# Tuning an antibody Fv against an AraC family regulator

The starting design is an antibody Fv modelled against an AraC family transcriptional regulator from the Terrabacteria group, possibly one domain of it.

Starting design: VH: QVQLVQSGAEVKKPGESLKISCKGSGYTFTEYFIGWVRQKPGKGLEWVGIIYSGFDFIRYSPSFQGLVTFSADKSSSTAYLQWSSLQASDTAIYYCARAVRIDEKNPKAVWGQGTTVTVSS VL: QSVLTQPPSASGTPGQRVTISCSGGSSNIVYSGVNWYQQLPATAPKLLIYNNNKRPSGVSDRFSGSKSGTSASLAISGLQSVDEADYFCAATDAKTARLLFGGGTKLTVL

Target: MIVYMNEHFRDPNLTIAKIAESSGYSLSHFSKAFKLYMGHSPISHLNRLRLSEARYLLHTTHLPFKEIALQCGFKNISTFTESFKQSIGILPKDYRKKYQTALVN

This is the structural model for those sequences.
Amino acid sequence: MIVYMNEHFRDPNLTIAKIAESSGYSLSHFSKAFKLYMGHSPISHLNRLRLSEARYLLHTTHLPFKEIALQCGFKNISTFTESFKQSIGILPKDYRKKYQTALVN
Amino acid sequence: QVQLVQSGAEVKKPGESLKISCKGSGYTFTEYFIGWVRQKPGKGLEWVGIIYSGFDFIRYSPSFQGLVTFSADKSSSTAYLQWSSLQASDTAIYYCARAVRIDEKNPKAVWGQGTTVTVSS
Amino acid sequence: QSVLTQPPSASGTPGQRVTISCSGGSSNIVYSGVNWYQQLPATAPKLLIYNNNKRPSGVSDRFSGSKSGTSASLAISGLQSVDEADYFCAATDAKTARLLFGGGTKLTVL
């Protein structure tokens, strides 16, 4: 369920199988139904949630990149950095340098 | 010049819905966060939350989660704050403010003029 | 603690230097740029200092900001009667990604 993903995406041990089980579906049926409804896979959606949170933290804090990775549900900084560059197109450090924000001003 | 213009004052009764607006001009709307801030009469500033239309991001303060909804219209460079059911405790001035990017050459913090919302029977 | 604490009031005489403190914690002030806002009576707040110690254009160099550990400070030198206002600090809590405002300090110019 999308609500369950939104509440638990920060858990690095979350699996699509666990989400499907919580929704009463087999993994195969859940993935197919999810993709039909959302237009992308459950794992792609989970990564979008994690990267959206990471962008916000990069904009608004000076947290070390390792801490951002952990808070967003990535198992390690290497996975975070690779996923971020692949999706966003630049490294987290370059993103922060360009977009860091004094929030609510 | 960078400007945020908010919709006019509202007088409402408890239980009524309301949508107020914050129109930005003089900058690229999708490149900046818009923050919402509440100030009750005689009180300090309270963060309501933020919206960033550049990657469709919304974050509510826990005190407002489920009580308000943010939205934005990119084509009109307008952000919205909405209640489905107002309470007397929502009586306050509501400001929108544009975030400042730290690397800007001549940064200007821009606040809207505020929208006064009065909720009374 | 996830709050920013300011003294409720401060005062000084024209020409003096006044400081206003903002106490927070390791999850906010340490990992966030600190902003300061001035609010004159019946007006919208105005950004005075951002990212700890930077001034937007149009803000007098009589205003300065600093940060040390879990605390931030706004200093106003050459105090003037027009500086009489409310002053708020703000920082992001890095653990929760939430913006915090201090409770505000009412500055009186005697």

Binder residues carry H: (heavy) or L: (light), target residues have no prefix, and numbering is sequential along each chain. All structures and binding effects are computed, not measured.

H:F33 and CDR-H2 cover the helix bearing S52, R55, Y56 and H59, where H:R59 forms a salt bridge with E53. CDR-H3 pairs with the backbone of the target's tail at Q100 and A102. L:Y31 and L:A94 meet the T61–P64 loop.

Each trial alters the parent, the best design so far, and only improvements are carried forward.

## Trial 1

How would binding shift with H:R59H + L:A94K? It is predicted to weaken greatly.

The variant cannot be placed reliably, so its contacts are unknown. Histidine may forfeit the arginine's salt bridge with E53, and lysine may crowd T61 and L63, where alanine fits.

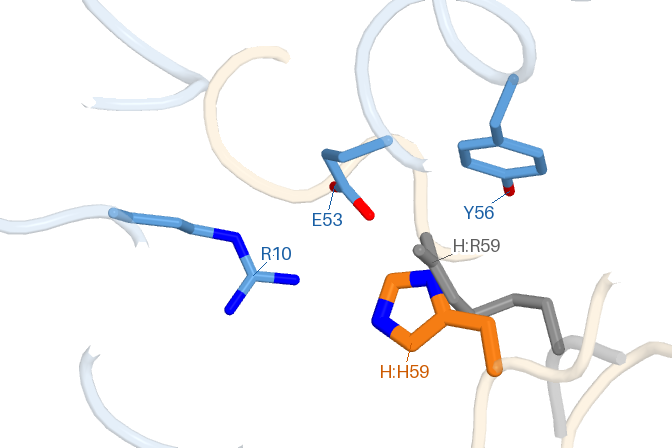
H:R59H near R10, E53 and Y56, with the old side chain gray, the new one orange and target residues blue. Throughout, dashed lines are the polar contacts of just the one model drawn; the discussion ignores those that don't recur across predictions.

## Trial 2

Will the target be bound less tightly after H:Y52Q + H:R59Y + H:A99L? Yes, the prediction is less tightly.

H:Q52 loses the tyrosine's contact with H59, while H:Y59 keeps Y56 but gives up the salt bridge. These losses apparently outweigh new packing, including H:L99 against V104.

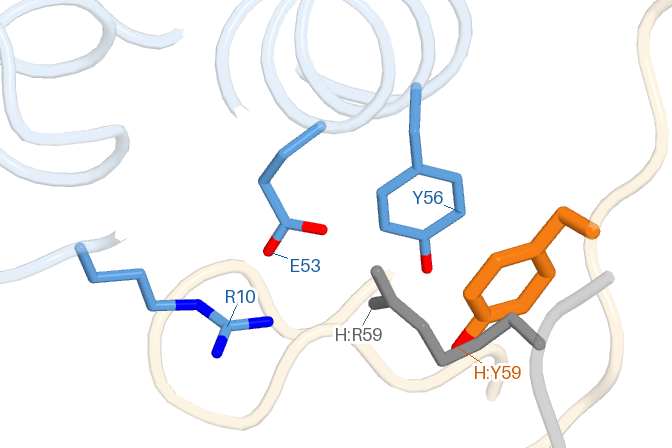
H:R59Y beside target R10, E53 and Y56.

## Trial 3

What is the binding consequence of H:A99N + H:I102L + L:Y31T? Predicted binding is essentially unaltered, so the parent stays.

H:N99 hydrogen-bonds to T101 and H:L102 adds packing against A102, but L:T31 lets go of P64. The backbone bonds to Q100 and H62 survive. Gains and losses may cancel.

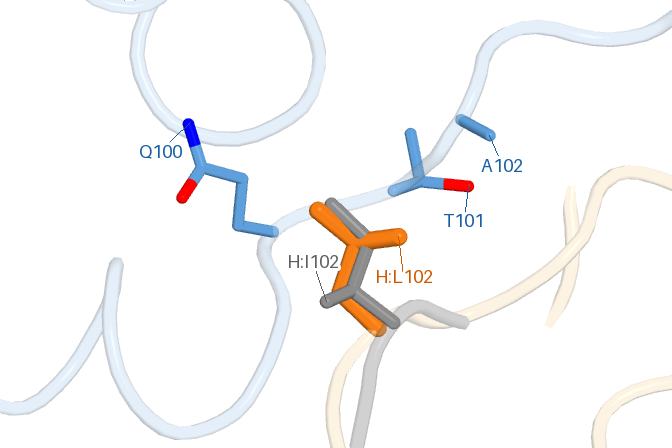
H:I102L with target Q100, T101 and A102.

## Trial 4

Does H:G35Y + H:F57W + L:T92L hold the target more firmly than the parent? No, less firmly, by prediction.

No dependable pose emerges. All three substitutions add bulk, so crowding is plausible, perhaps where H:F57 already lies against S52 and Y56.

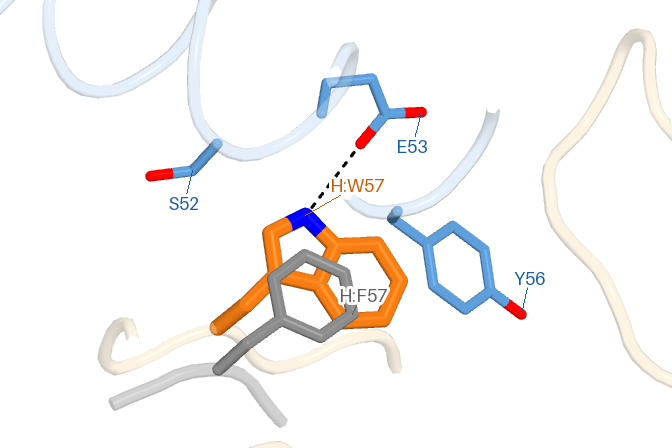
H:F57W near target S52, E53 and Y56.

## Trial 5

How would binding respond to H:G35Y + H:F57L + H:R101V? It is expected to weaken.

H:Y35 reaches L103 and V104, and H:V101 meets Y99, where the old residues only graze the target. H:L57 keeps Y56 but loses S52. Removing the flat aromatic ring may cost more than the new contacts return.

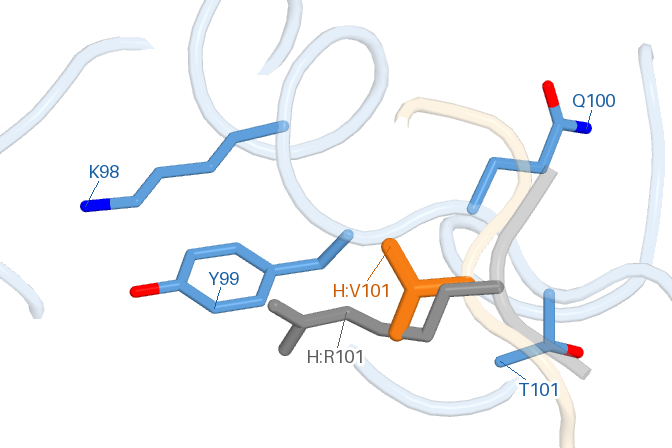
H:R101V alongside target K98, Y99, Q100 and T101.

## Trial 6

Will H:I50V + H:D103R loosen the hold on the target? No, the modelled hold tightens, and this variant becomes the parent.

The smaller H:V50 still rests against Y56. Whereas aspartate only brushes K97 and K98, H:R103 lies along K97 and hydrogen-bonds to its backbone; nearby H:R101 gains Y99. Arginine's reach and hydrogen-bond donors may matter more here than charge, though neither substitution is tested alone.

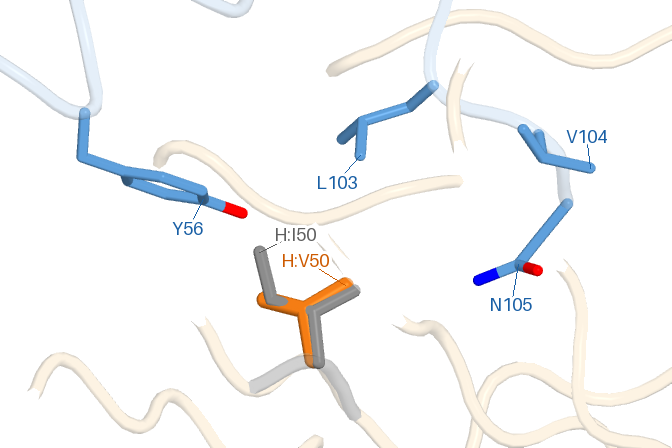
H:I50V with target Y56, L103, V104 and N105.

## Trial 7

What does H:R59Y + L:L99V mean for binding? Predicted binding is reduced.

Tyrosine again retains Y56 without the E53 salt bridge, and L:V99 contacts V104 instead of N105. Together with trial 2, this suggests that the bridge is worth having arginine near the similarly charged R10.

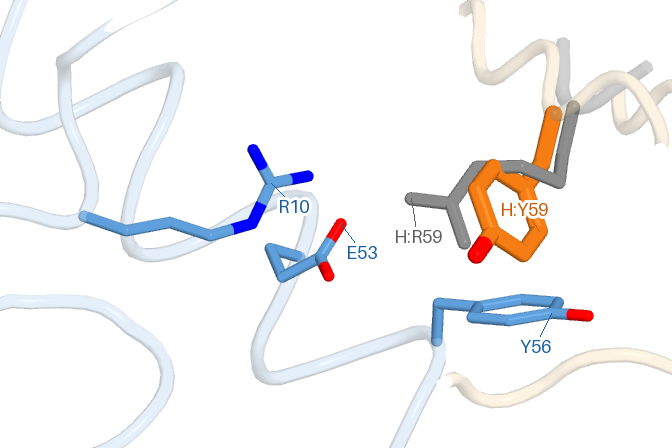
H:R59Y among target R10, E53 and Y56.

## Trial 8

Is the target held more firmly with H:F55H + H:A97S? No, the computed hold is less firm.

H:H55 gains a hydrogen bond to R55 but loses S52. H:S97 trades packing against V104 for contact and a hydrogen bond with N105. Polar groups must shed water to form such bonds, which may make them poor replacements for nonpolar packing.

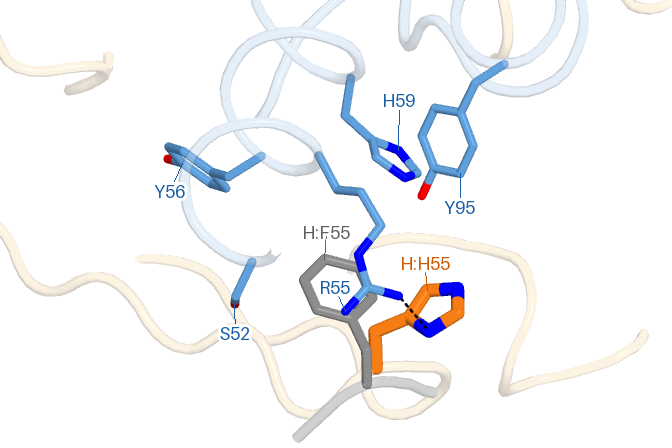
H:F55H near target S52, R55, Y56, H59 and Y95.

## Trial 9

How would binding change with H:F33Y + H:F57L? It is predicted to weaken.

H:Y33 keeps the phenylalanine's contacts, adding T101 and a hydrogen bond to H59. H:L57 loses S52, as in trial 5, making it the likelier liability.

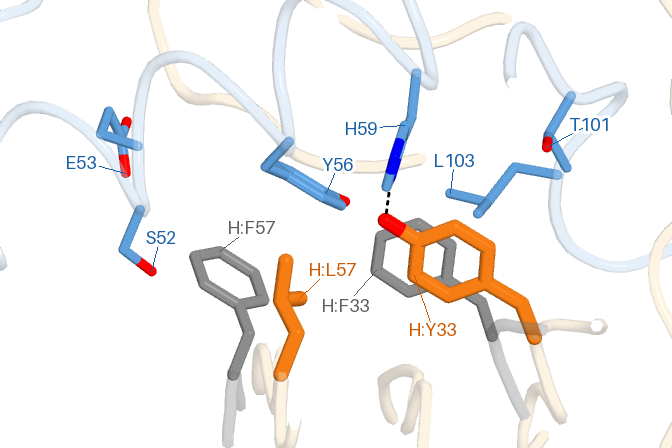
H:F33Y + H:F57L with target S52, Y56, H59, T101 and L103.

## Trial 10

Will binding be less tight after H:F55Y + H:F57L? Yes, it is expected to be.

H:Y55 retains R55 and H:L57 retains Y56, but neither covers S52 as the phenylalanines do. Packing at this end of the helix again appears valuable.

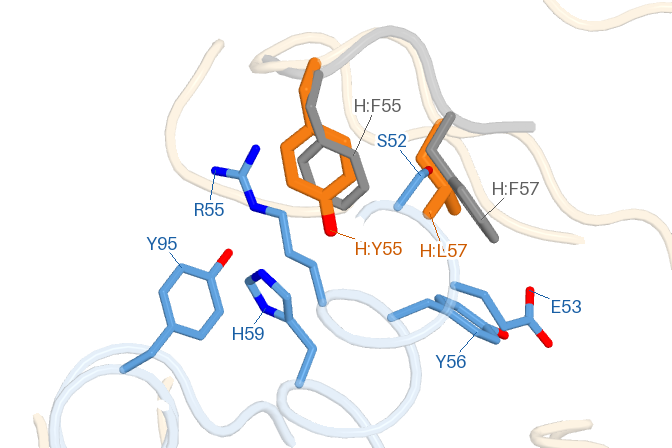
H:F55Y + H:F57L beside target S52, R55, Y56 and H59.

## Trial 11

What follows for binding from H:V100P + L:T92I? Predicted binding is enhanced, and both substitutions enter the parent.

Proline preserves the valine's packing and backbone bond with A102. L:I92 settles against T60, T61 and L103, which threonine scarcely reaches. Filling this space with a larger nonpolar group is a plausible cause, although proline may contribute.

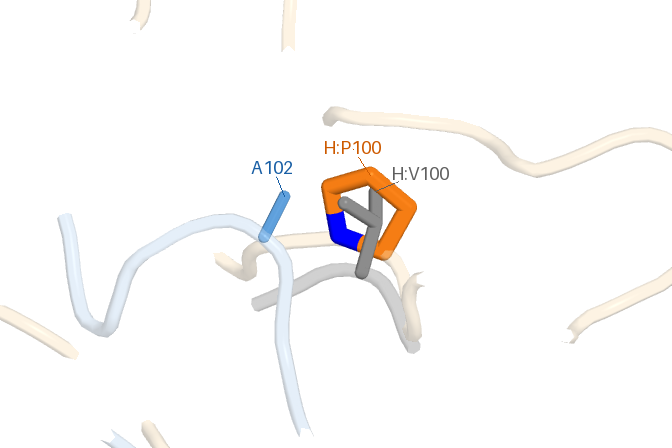
H:V100P next to target A102.

## Trial 12

Does H:Y52S + H:F55A give a firmer hold than the parent? No, the modelled hold is far weaker.

The small side chains abandon the aromatic contacts with H59, S52 and R55, and H:R59 comes away from Y56. A new salt bridge between H:D56 and R55 seemingly cannot replace the rings' broad coverage of the helix.

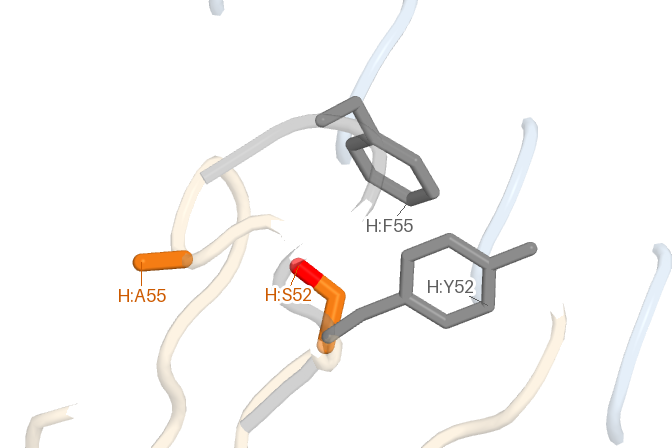
H:Y52S + H:F55A, with the old binder laid onto the new pose and no target residue close enough to draw.

## Trial 13

How would binding move with H:R103D + L:I92L? It is expected to weaken.

Restoring aspartate removes the packing and hydrogen bond with K97. L:L92 only skims the patch that isoleucine fills, suggesting that branching matters as well as hydrophobicity. Either loss could be responsible.

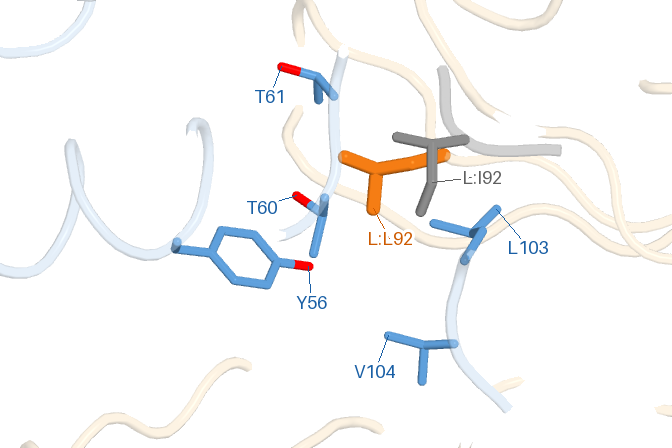
L:I92L amid target Y56, T60, T61, L103 and V104.

## Trial 14

Will the target be held less tightly after H:F33Y + H:P100I + H:A109G? No, the prediction is more tightly, making this the parent.

H:Y33 hydrogen-bonds to H59 and exchanges V104 for T101 and L103. H:I100 keeps the A102 backbone bond while its packing moves to N105. H:G109, like the alanine, has little direct contact, but neighbouring H:V110 gains a backbone bond with N105, perhaps through added flexibility. The credit cannot be divided, but H:F33Y is compatible with improvement when H:F57 remains.

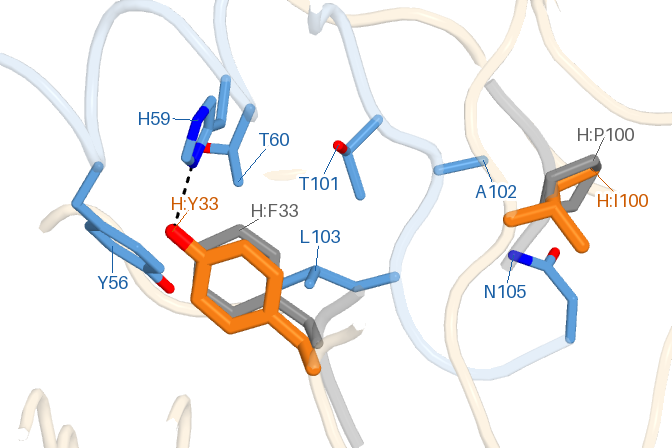
H:F33Y + H:P100I with target Y56, H59, T101, A102, L103 and N105.

## Trial 15

What is the effect of H:R98F + L:Y31M? Computed binding is reduced.

H:F98 loses the arginine's backbone bond with N105, possibly by altering the loop's shape. L:M31 keeps L63, P64 and the backbone bond to H62, but no longer lies against that histidine. H:V37 also parts from V104, consistent with a less well seated tail.

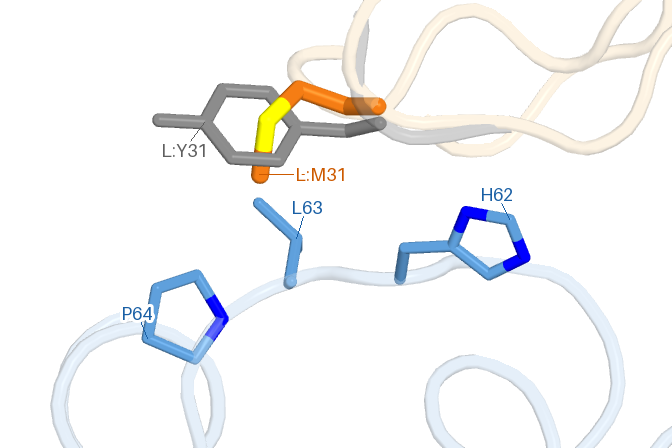
L:Y31M beside target H62, L63 and P64.

## Trial 16

Does H:R98A + H:R101G + L:A94G leave the target more firmly bound? No, far less firmly, by prediction.

The pose shifts. H:A98 loses the N105 backbone bond, H:G101 loses Y99, and L:G94 gives up packing against T61 and L63 and a hydrogen bond to Q71. Smaller side chains and more flexible loops probably undo several anchors together.

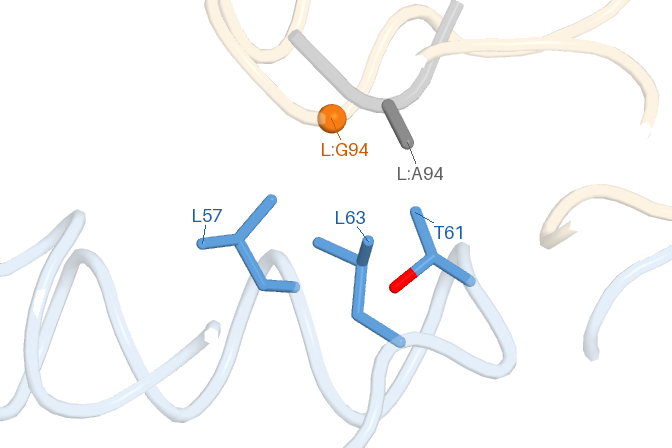
L:A94G near target L57, T61 and L63.

## What the target wants

The best design comes from trial 14 and is predicted to bind far better than the start. It carries H:F33Y + H:I50V + H:V100I + H:D103R + H:A109G + L:T92I, and its interface is modelled with confidence.

Final design: VH: QVQLVQSGAEVKKPGESLKISCKGSGYTFTEYYIGWVRQKPGKGLEWVGVIYSGFDFIRYSPSFQGLVTFSADKSSSTAYLQWSSLQASDTAIYYCARAIRIREKNPKGVWGQGTTVTVSS VL: QSVLTQPPSASGTPGQRVTISCSGGSSNIVYSGVNWYQQLPATAPKLLIYNNNKRPSGVSDRFSGSKSGTSASLAISGLQSVDEADYFCAAIDAKTARLLFGGGTKLTVL

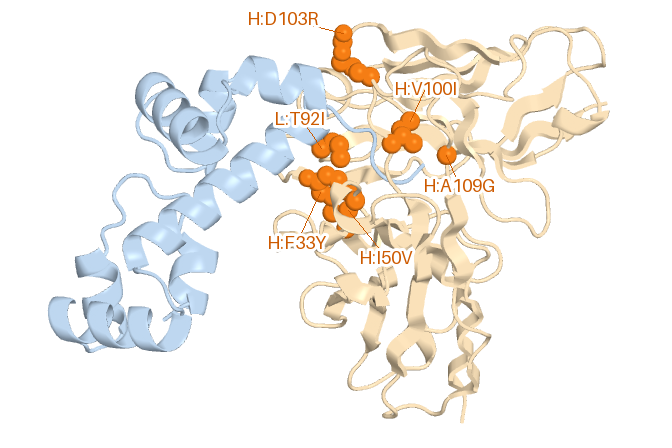
The final complex, with the target pale blue, the binder pale orange and side chains that differ from the start as orange spheres.

Every trial combines substitutions, so individual preferences are inferences. On the S52–H59 helix, the predictions favor aromatic coverage: tyrosine at H:33 and H:52 and phenylalanine at H:55 and H:57, with H:R59 paired to E53.

Along the tail, they favor backbone pairing through H:R98, H:I100, H:I102 and H:V110, with H:R101 against Y99 and H:R103 reaching K97. Framework residues H:W111 and L:Y37 help enclose V104. Around T60–P64, they favor aromatic L:Y31, beta-branched nonpolar L:I92 and small L:A94.

The predictions disfavor variants that shrink the CDR-H2 aromatics, uncover S52, break the E53 salt bridge, replace H:R98, or put lysine or glycine at L:94. New contacts look most useful when these anchors stay in place.